The target is a nuclear transport factor 2 family protein from Nocardia.

Target sequence: MGATRTRELFQQHLEYWKVGDLDGLMKDFHPDAFMISGTGVIKGLDNIRDFYAYVFEKVLPADVRAGLVFDKQQYEGDAVFSEWSGPGIVYAADTMVVRDNLKWCETFAAVYATGA

Starting nanobody, numbered sequentially along the chain: EVQLVESGGGLVQPGGSLRLSCAASGFLFRLGVTAWFRQAPGKEREFVAESKFNQPPKYGASVVGRFTMSRDDSKNTVYLQMNSLRAEDTAVYYCAAGDPLFAVGDYDYWGQGTLVTVSS

Predicted structure:
């Protein structure tokens, strides 16, 4: 049942990314959720929301979102690894970890196109 | 465009105080890291203070107890309150910052610097 719930949460998460629905993205986050990347750790739902809005502003405007390609997802228990790309984005990878049936931890790394 | 603009440098007597400001624009300042560095003539750049999102400030050994870093997120500004200044604090002070999304290194953005001179 964990893998089924993980798949449901992550697939819905991807659909919200594609349409740019920030309110939808924030749905089903664990109250103690956090994000980790090479730049640091972000804690708190308002801060995660602000970071997602920054990503939409700087990396994922509507025309970029229309060209997103989600190449691979690998599921194990409460975790999913996802690879994706798009205009200006050479490679991106995320891991999402579910806890208490909610999105709890996300990691993120990306390589951006030069001069995009 | 990303900008970091320092201000508040000047001439001060030993034992005096100065407050430096660094105004940031063009990136998500609040969720990143901001720092102060300084460089005296003929010396290597020295770490002074750092403020990371949701962490207490960190200080270099030479300034701990005398300098206090603070921030005003509504103004995208960090401050360095420098008290009990000494001649060895004379340097150009640089503001530096790391973008929470696009960081290549620890600090991707640097200001032009502001000169602090401590002289009797």
């Amino acid at each position: 049942m964990g893998a089924t719930r993980t798949r449901e949460l992550f697939q819905q998460h991807l659909e919200y990314w594609k349409v740019g629905d920030l309110d939808g993205l924030m749905k089903d986050f664990h109250p103690d959720a956090f994000m980790i990347s090479g730049t640091g750790v972000i804690k708190g739902l308002d801060n995660i929301r602000d970071f997602y809005a920054y990503v939409f502003e700087k990396v994922l405007p509507a025309d970029v979102r229309a060209g997103l390609v989600f190449d691979k997802q690998q599921y194990e228990g409460d975790a999913v690894f996802s690879e994706w790309s798009g205009p200006g984005i050479v490679y991106a990878a995320d891991t999402m970890v579910v806890r208490d049936n909610l999105k709890w931890c996300e990691t993120f790394a990306a390589v951006y196109a030069t001069g995009a | 465009e990303v900008q970091l603009v320092e201000s508040g440098g000047g001439l001060v007597q030993p034992g005096g105080s100065l407050r430096l400001s660094c105004a940031a624009s063009g990136f998500l300042f609040r969720l990143g890291v901001t720092a102060w560095f300084r460089q005296a003539p003929g010396k290597e750049r020295e770490f002074v203070a750092e403020s990371k999102f949701n962490q207490p400030p960190k200080y270099g050994a030479s300034v701990v107890g005398r300098f206090t870093m603070s921030r005003d997120d509504s103004k995208n500004t960090v401050y360095l309150q420098m008290n009990s200044l000494r001649a060895e604090d004379t340097a150009v002070y640089y503001c530096a910052a790391g973008d929470p999304l696009f960081a290549v290194g620890d600090y991707d953005y640097w200001g032009q610097g502001t000169l602090v001179t401590v002289s009797s």

All structures and binding outcomes here are computed predictions, not measurements.

Trial 1 changes the binder's Leu31 to Phe in CDR1 and Phe102 to Gly in CDR3. Leu31 rests against target Ile42, Asn47 and Phe51, and Phe102 against target Lys58, Val59 and Tyr112. The predicted change in binding is a large decrease, so the starting design remains the parent, the design on which further mutations are made. The variant has no reliable pose. Crowding at 31 is possible, but the two effects cannot be separated.

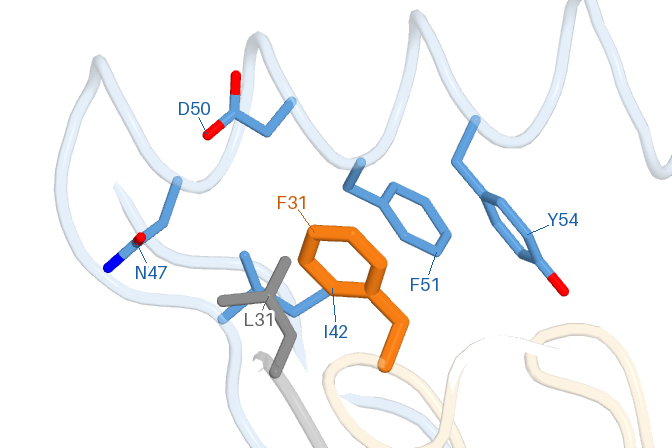
Leu31 to Phe near target Ile42, Asn47 and Phe51, with the old side chain gray, the new one orange and target residues blue. Each close-up shows one of several predicted models, with close polar atoms joined by dashes; the description keeps to bonds found in a majority of the models.

Trial 2 pairs Leu28 to Met with Pro100 to Trp. Leu28 lies against target Phe51 and Tyr54, with a backbone hydrogen bond to the latter. Pro100 touches that same Phe51 and bonds through backbone to target Thr39. The variant seems to bind far less strongly than the parent in the prediction, and is dropped. Its placement is uncertain, though swapping a compact, rigid proline for a bulky indole could well distort CDR3.

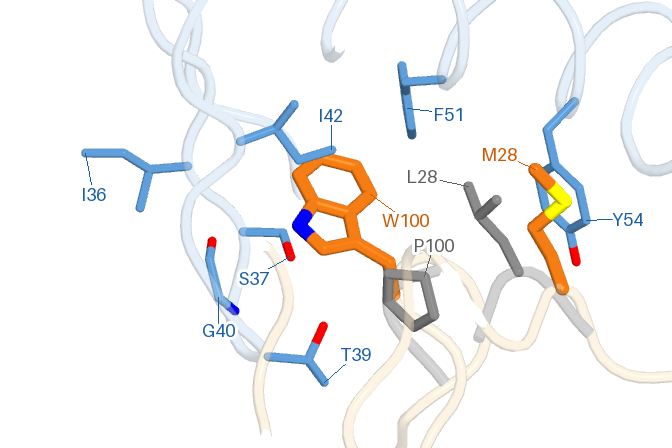
Pro100 to Trp and Leu28 to Met near target Thr39, Phe51 and Tyr54.

Trial 3 changes Leu31 to Pro and Phe102 to Pro, the residues facing target Ile42 and Phe51 and target Lys58 and Tyr112, respectively. For this variant, predicted affinity declines sharply, and the parent stays. No dependable pose emerges. Proline restricts the backbone and removes its hydrogen-bond donor, which either loop may tolerate poorly.

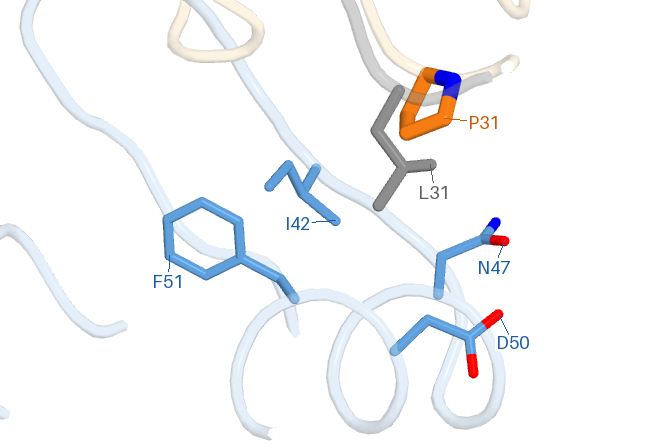
Leu31 to Pro, laid onto the parent's pose, near target Ile42, Asn47 and Phe51.

Trial 4 combines Phe53 to Val in CDR2 with Phe102 to Gly. Phe53 sits on target Ile42 and Asn47, while Phe102 covers target Lys58, Val59 and Tyr112. The computed change in binding is an increase, and this variant becomes the parent. Val53 packs against target Val41 and makes backbone-to-backbone hydrogen bonds with it and with target Thr39. Its neighbors Lys52 and Asn54 now bond to the backbone of target Gly38 and Val41, respectively. Gly102 hardly touches the target, and Pro100 loses its hydrogen bond. A small, beta-branched residue probably lets CDR2 lie along the target's strand, though either mutation may contribute.

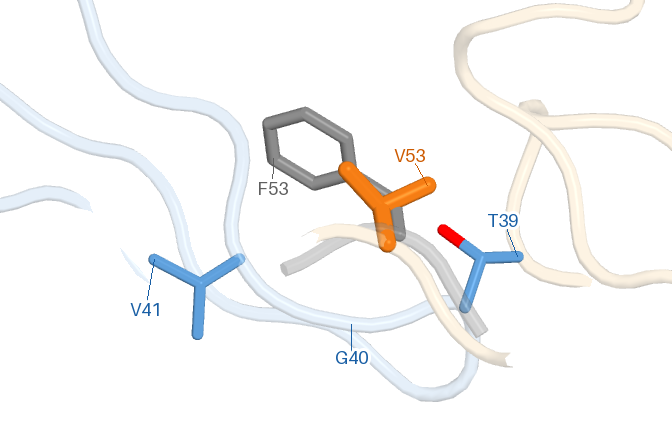
Phe53 to Val beside target Thr39, Gly40 and Val41, with the old binder laid onto the new pose.

Trial 5 changes Phe27 to Gln and Leu31 to Asp. Phe27 only grazes target Tyr54, whereas Leu31 packs against target Ile42, Asn47 and Phe51. It seems from the model that the variant binds much more weakly, so the parent is kept. There is no trustworthy pose to inspect, but a carboxylate would be a poor match for a greasy patch beside the target's acidic Asp50.

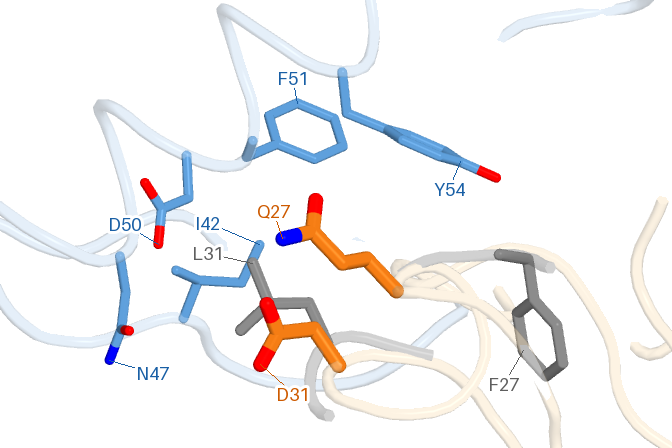
Leu31 to Asp and Phe27 to Gln, laid onto the parent's pose, near target Ile42, Asp50, Phe51 and Tyr54.

Trial 6 makes Pro100 to Tyr and Gly102 to Tyr. Pro100 lies on target Phe51 and Tyr54, and Gly102 brushes target Thr39 and Ala110. Predicted affinity declines, and neither mutation is kept. Tyr100 touches the same rings as the proline, Tyr102 adds little, and binder Leu28 and Leu101 come away from target Tyr54. The extra bulk appears to displace useful packing.

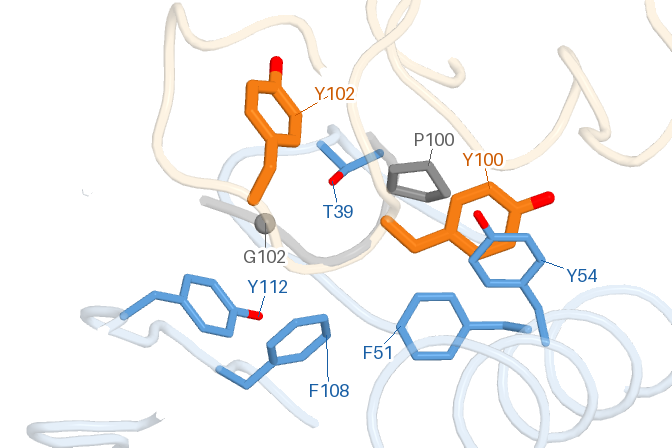
Pro100 to Tyr and Gly102 to Tyr near target Thr39, Phe51, Tyr54 and Tyr112.

Trial 7 tests Leu31 to Val with Val104 to Ile. Leu31 meets target Ile42, Asn47 and Phe51, while Val104 has no stable contact. The modelled change in binding is a decrease, leaving the parent in place. Val31 trades target Asn47 for Asp50, Ile104 still finds no partner, and binder Leu28 and Leu101 again leave target Tyr54. The shorter side chain at 31 may shift how the loops settle on the helix.

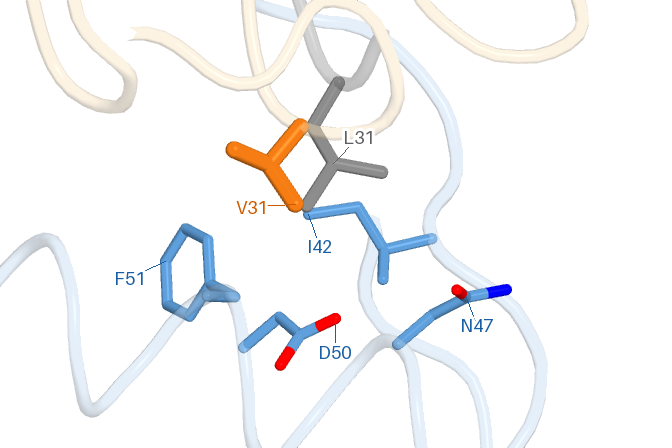
Leu31 to Val near target Ile42, Asn47, Asp50 and Phe51.

Trial 8 changes Lys52 to His and Pro100 to Thr. Lys52 bonds to the backbone of target Gly38 and leans on target Thr39, and Pro100 touches target Phe51 and Tyr54. The variant appears in the prediction to bind far less strongly, and is discarded. It cannot be placed with confidence. Histidine lacks lysine's reach and threonine lacks proline's rigidity, so either could be responsible.

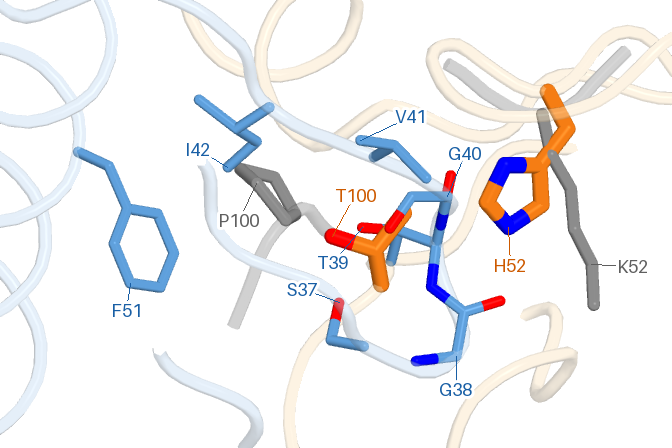
Pro100 to Thr and Lys52 to His, laid onto the parent's pose, near target Gly38, Thr39 and Phe51.

Trial 9 makes Leu101 to Ile and Ala103 to Thr in CDR3. Leu101 packs against target Tyr54, Val55, Lys58, Val59 and Tyr112, with a backbone hydrogen bond to Tyr112, which Ala103 just brushes. For this variant, predicted affinity improves, making it the new parent. Ile101 retains the bond and its packing on target Tyr54, Lys58 and Val59. Thr103 has no lasting contact, while binder Leu31 gains a backbone bond to target Thr39. The contacts do not clearly explain the gain, although beta-branched residues might steady the loop.

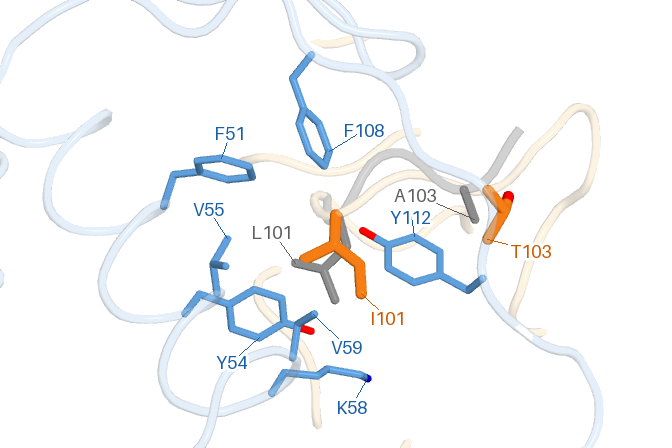
Leu101 to Ile and Ala103 to Thr near target Tyr54, Lys58, Val59 and Tyr112.

Trial 10 pairs Leu31 to Phe with Val104 to Pro. Leu31 has its bond to target Thr39 and its packing on target Ile42, Asn47 and Phe51, while Val104 skims target Ala110. The predicted change in binding is a decrease, and the parent stands. Phe31 lies on target Asp50, Phe51 and Tyr54, giving up Ile42 and the Thr39 bond. Pro104 touches target Gly38, and binder Asp99 loses its hold on target Tyr54. The ring may be too large for the space leucine occupies.

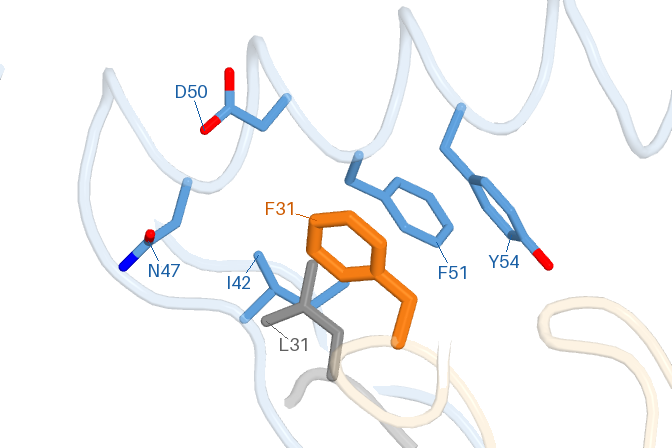
Leu31 to Phe near target Ile42, Asp50, Phe51 and Tyr54.

Trial 11 again changes Leu31 to Phe, now with Gly98 to Ala. Leu31 has the same contacts as before, and Gly98 lightly touches target Thr39. The variant seems to bind less strongly than the parent in the model, and is set aside. Ala98 makes no steady contact, Phe31 again shifts to target Asp50, Phe51 and Tyr54, and binder Val53 comes off target Val41, as it also does in trial 10. The same rearrangement with different partner mutations points to Phe31 as the likely cause.

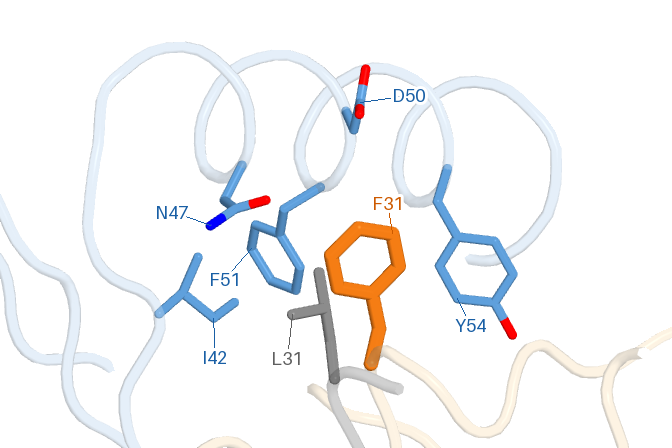
Leu31 to Phe beside target Asn47, Asp50, Phe51 and Tyr54.

Trial 12 combines Val33 to Ala with Gly98 to Ala. Val33 packs against target Thr39, which Gly98 only grazes. Computed affinity improves, and both mutations pass into the new parent. The alanines touch Thr39 much as their predecessors do, but binder Val53 gains target Gly40, Ile101 gains target Val55, and Thr103 gains target Val111. Trimming position 33 may let the binder settle closer, though neither mutation can be credited alone.

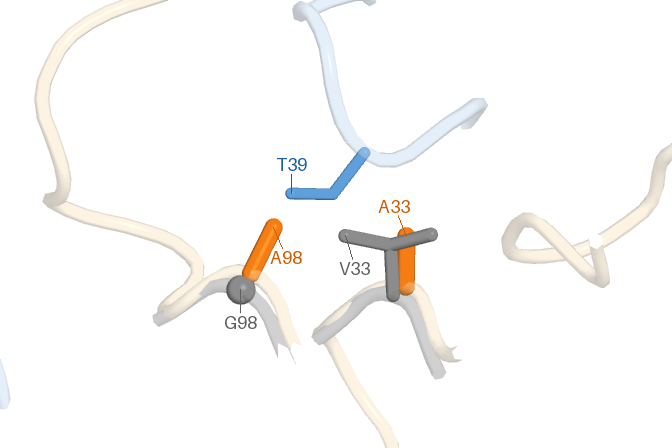
Val33 to Ala and Gly98 to Ala around target Thr39.

Trial 13 changes Val53 to Trp and Val104 to Phe. Val53 pairs backbones with target Thr39 and Val41. Val104 by now does so with target Ala110 and also touches target Ala109. The predicted change in binding is a large decrease, so the parent is retained. Trp53 lies on target Ile42, Lys43 and Asn47, and Phe104 on target Gly38 and Ala109. Both lose their backbone pairing, and binder Lys52 loses its bond to target Gly38. Large rings probably hold the backbones too far apart.

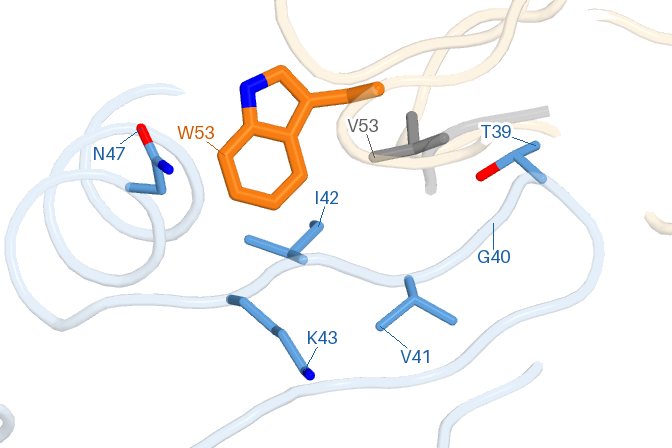
Val53 to Trp near target Thr39, Val41, Ile42, Lys43 and Asn47.

Trial 14 makes Asp99 to Tyr and Ile101 to Thr. Asp99 packs against and hydrogen-bonds to target Tyr54. Ile101 spans target Phe51, Tyr54, Val55, Lys58 and Val59, and bonds through backbone to target Tyr112. It seems the variant binds more weakly in the prediction, and it is not carried forward. Tyr99 keeps the packing but loses the hydrogen bond. Thr101 keeps its backbone bond but packs only on target Phe51, suggesting that a hydroxyl suits this largely nonpolar helix face poorly.

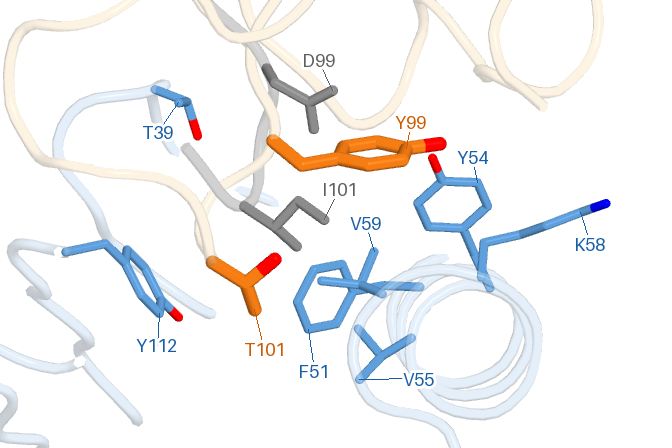
Ile101 to Thr and Asp99 to Tyr near target Phe51, Tyr54, Val55, Val59 and Tyr112.

Trial 15 tests Leu31 to Glu with Val53 to Thr. Leu31 covers target Ile42, Asn47 and Phe51 and bonds to target Thr39, while Val53 runs along target Thr39 to Val41. For this variant, modelled affinity falls steeply, and the parent stays. Thr53 preserves the backbone pairing, but Glu31 loses leucine's contacts and sits close to target Asp50. Binder Leu28 also leaves target Tyr54. Like-charge repulsion and lost nonpolar packing at 31 are the likeliest reasons.

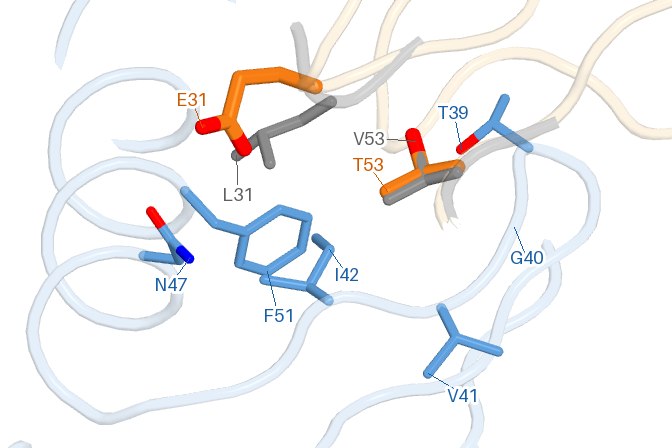
Val53 to Thr and Leu31 to Glu near target Thr39, Val41, Ile42 and Phe51.

Trial 16 changes the binder's Phe27 to Ile and Asn54 to Asp. Phe27 brushes target Tyr54, and Asn54 bonds to the backbone of target Val41. The computed change in binding is a large decrease, and both are dropped. Ile27 remains marginal, while Asp54 exchanges the Val41 bond for a salt bridge with target Lys43. Binder Leu28 and Leu31 lose their backbone bonds too. Aspartate lacks asparagine's side-chain donor, and an exposed ion pair may be poor compensation, though Ile27 could also unsettle CDR1.

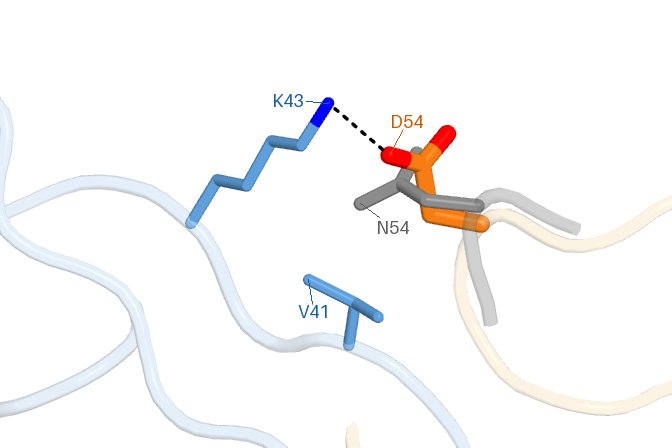
Asn54 to Asp near target Val41 and Lys43.

Trial 17 pairs Phe27 to Tyr with Ile101 to Val. Phe27 skims target Tyr54, and Ile101 covers the helix face from target Phe51 to Val59 while bonding to target Tyr112. The variant seems in the model to bind more strongly, and becomes the parent. Tyr27 is still peripheral, and Val101 keeps all of isoleucine's contacts. Target Lys58 gains a salt bridge from binder Asp99 and a hydrogen bond from binder Tyr109, although Leu28 loses its backbone bond. The smaller valine may make room for these polar contacts, but its effect is not isolated.

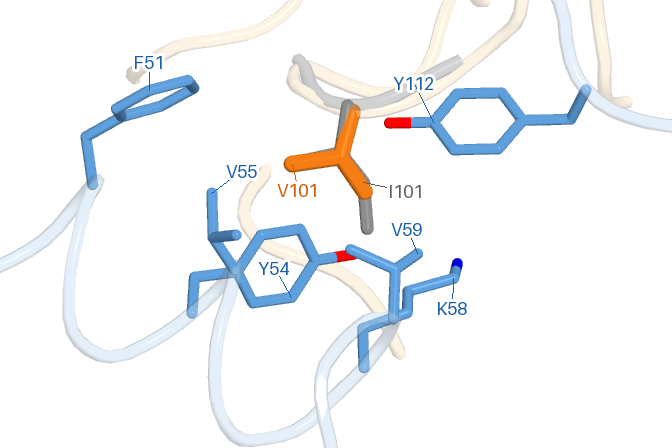
Ile101 to Val near target Phe51, Tyr54, Val55, Lys58, Val59 and Tyr112.

Trial 18 makes Leu28 to His and Asp99 to Ile. Leu28 rests on target Tyr54, and Asp99 bonds to that tyrosine and forms the salt bridge with target Lys58. Predicted affinity declines, so the parent is unchanged. His28 packs against target Asp50 and Tyr54, but Ile99 scarcely reaches the target, and binder Val101 and Tyr109 both lose target Lys58. Removing the carboxylate probably undoes the polar network around that lysine.

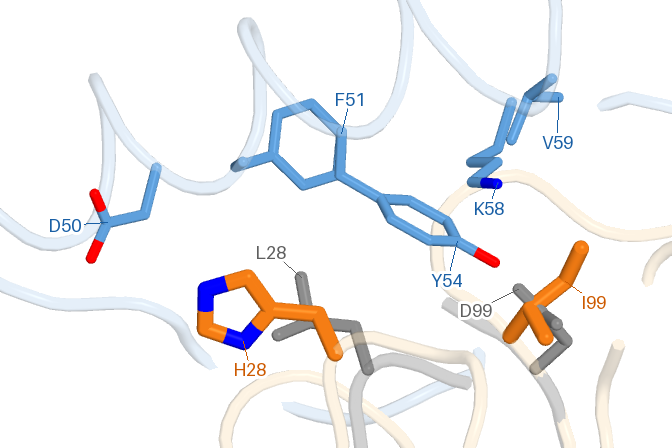
Asp99 to Ile and Leu28 to His near target Asp50, Tyr54, Lys58 and Val59.

The best design overall comes from trial 17. It carries Phe27 to Tyr, Val33 to Ala, Phe53 to Val, Gly98 to Ala, Leu101 to Val, Phe102 to Gly and Ala103 to Thr. It is predicted to bind far more strongly than the starting nanobody, with a confidently modelled interface.

Final sequence: EVQLVESGGGLVQPGGSLRLSCAASGYLFRLGATAWFRQAPGKEREFVAESKVNQPPKYGASVVGRFTMSRDDSKNTVYLQMNSLRAEDTAVYYCAAADPVGTVGDYDYWGQGTLVTVSS

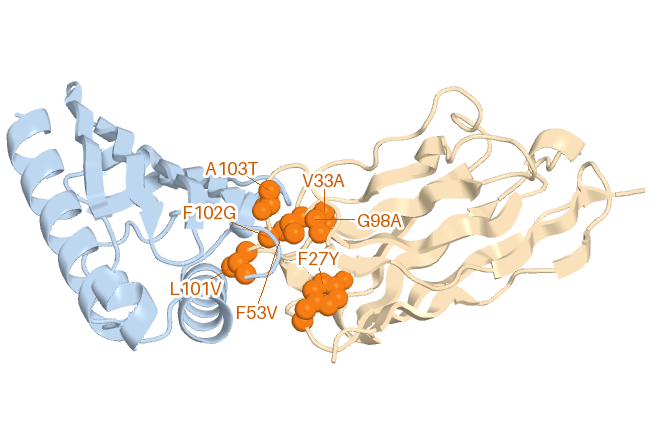
The final complex, with the target pale blue, the binder pale orange and the side chains that differ from the start as orange spheres.

Against this target, the predictions favor compact nonpolar side chains on the helix and close backbone pairing along the strands. Leucine at binder position 31 suits target Ile42 and Phe51, and every variant replacing it fares worse. Leu28, Pro100 and a small branched hydrophobe at 101 cover the helix around target Tyr54. At the polar margins, binder Arg30 meets target Asn47 and Asp50, while Asp99 and Tyr109 hold target Lys58.

Along target Gly38 to Val41, the predictions favor valine at binder position 53, flanked by the hydrogen-bond donors Lys52 and Asn54, with a small residue at 33. Binder Thr103 and Val104 follow the strand from target Ala109 to Tyr112, and position 102 can do without a side chain. Because mutations are tested in pairs, these preferences are inferences. They argue against acids or rings at 31, bulky aromatics at 53, 100 and 104, a polar residue at 101, and removing the carboxylate at 99.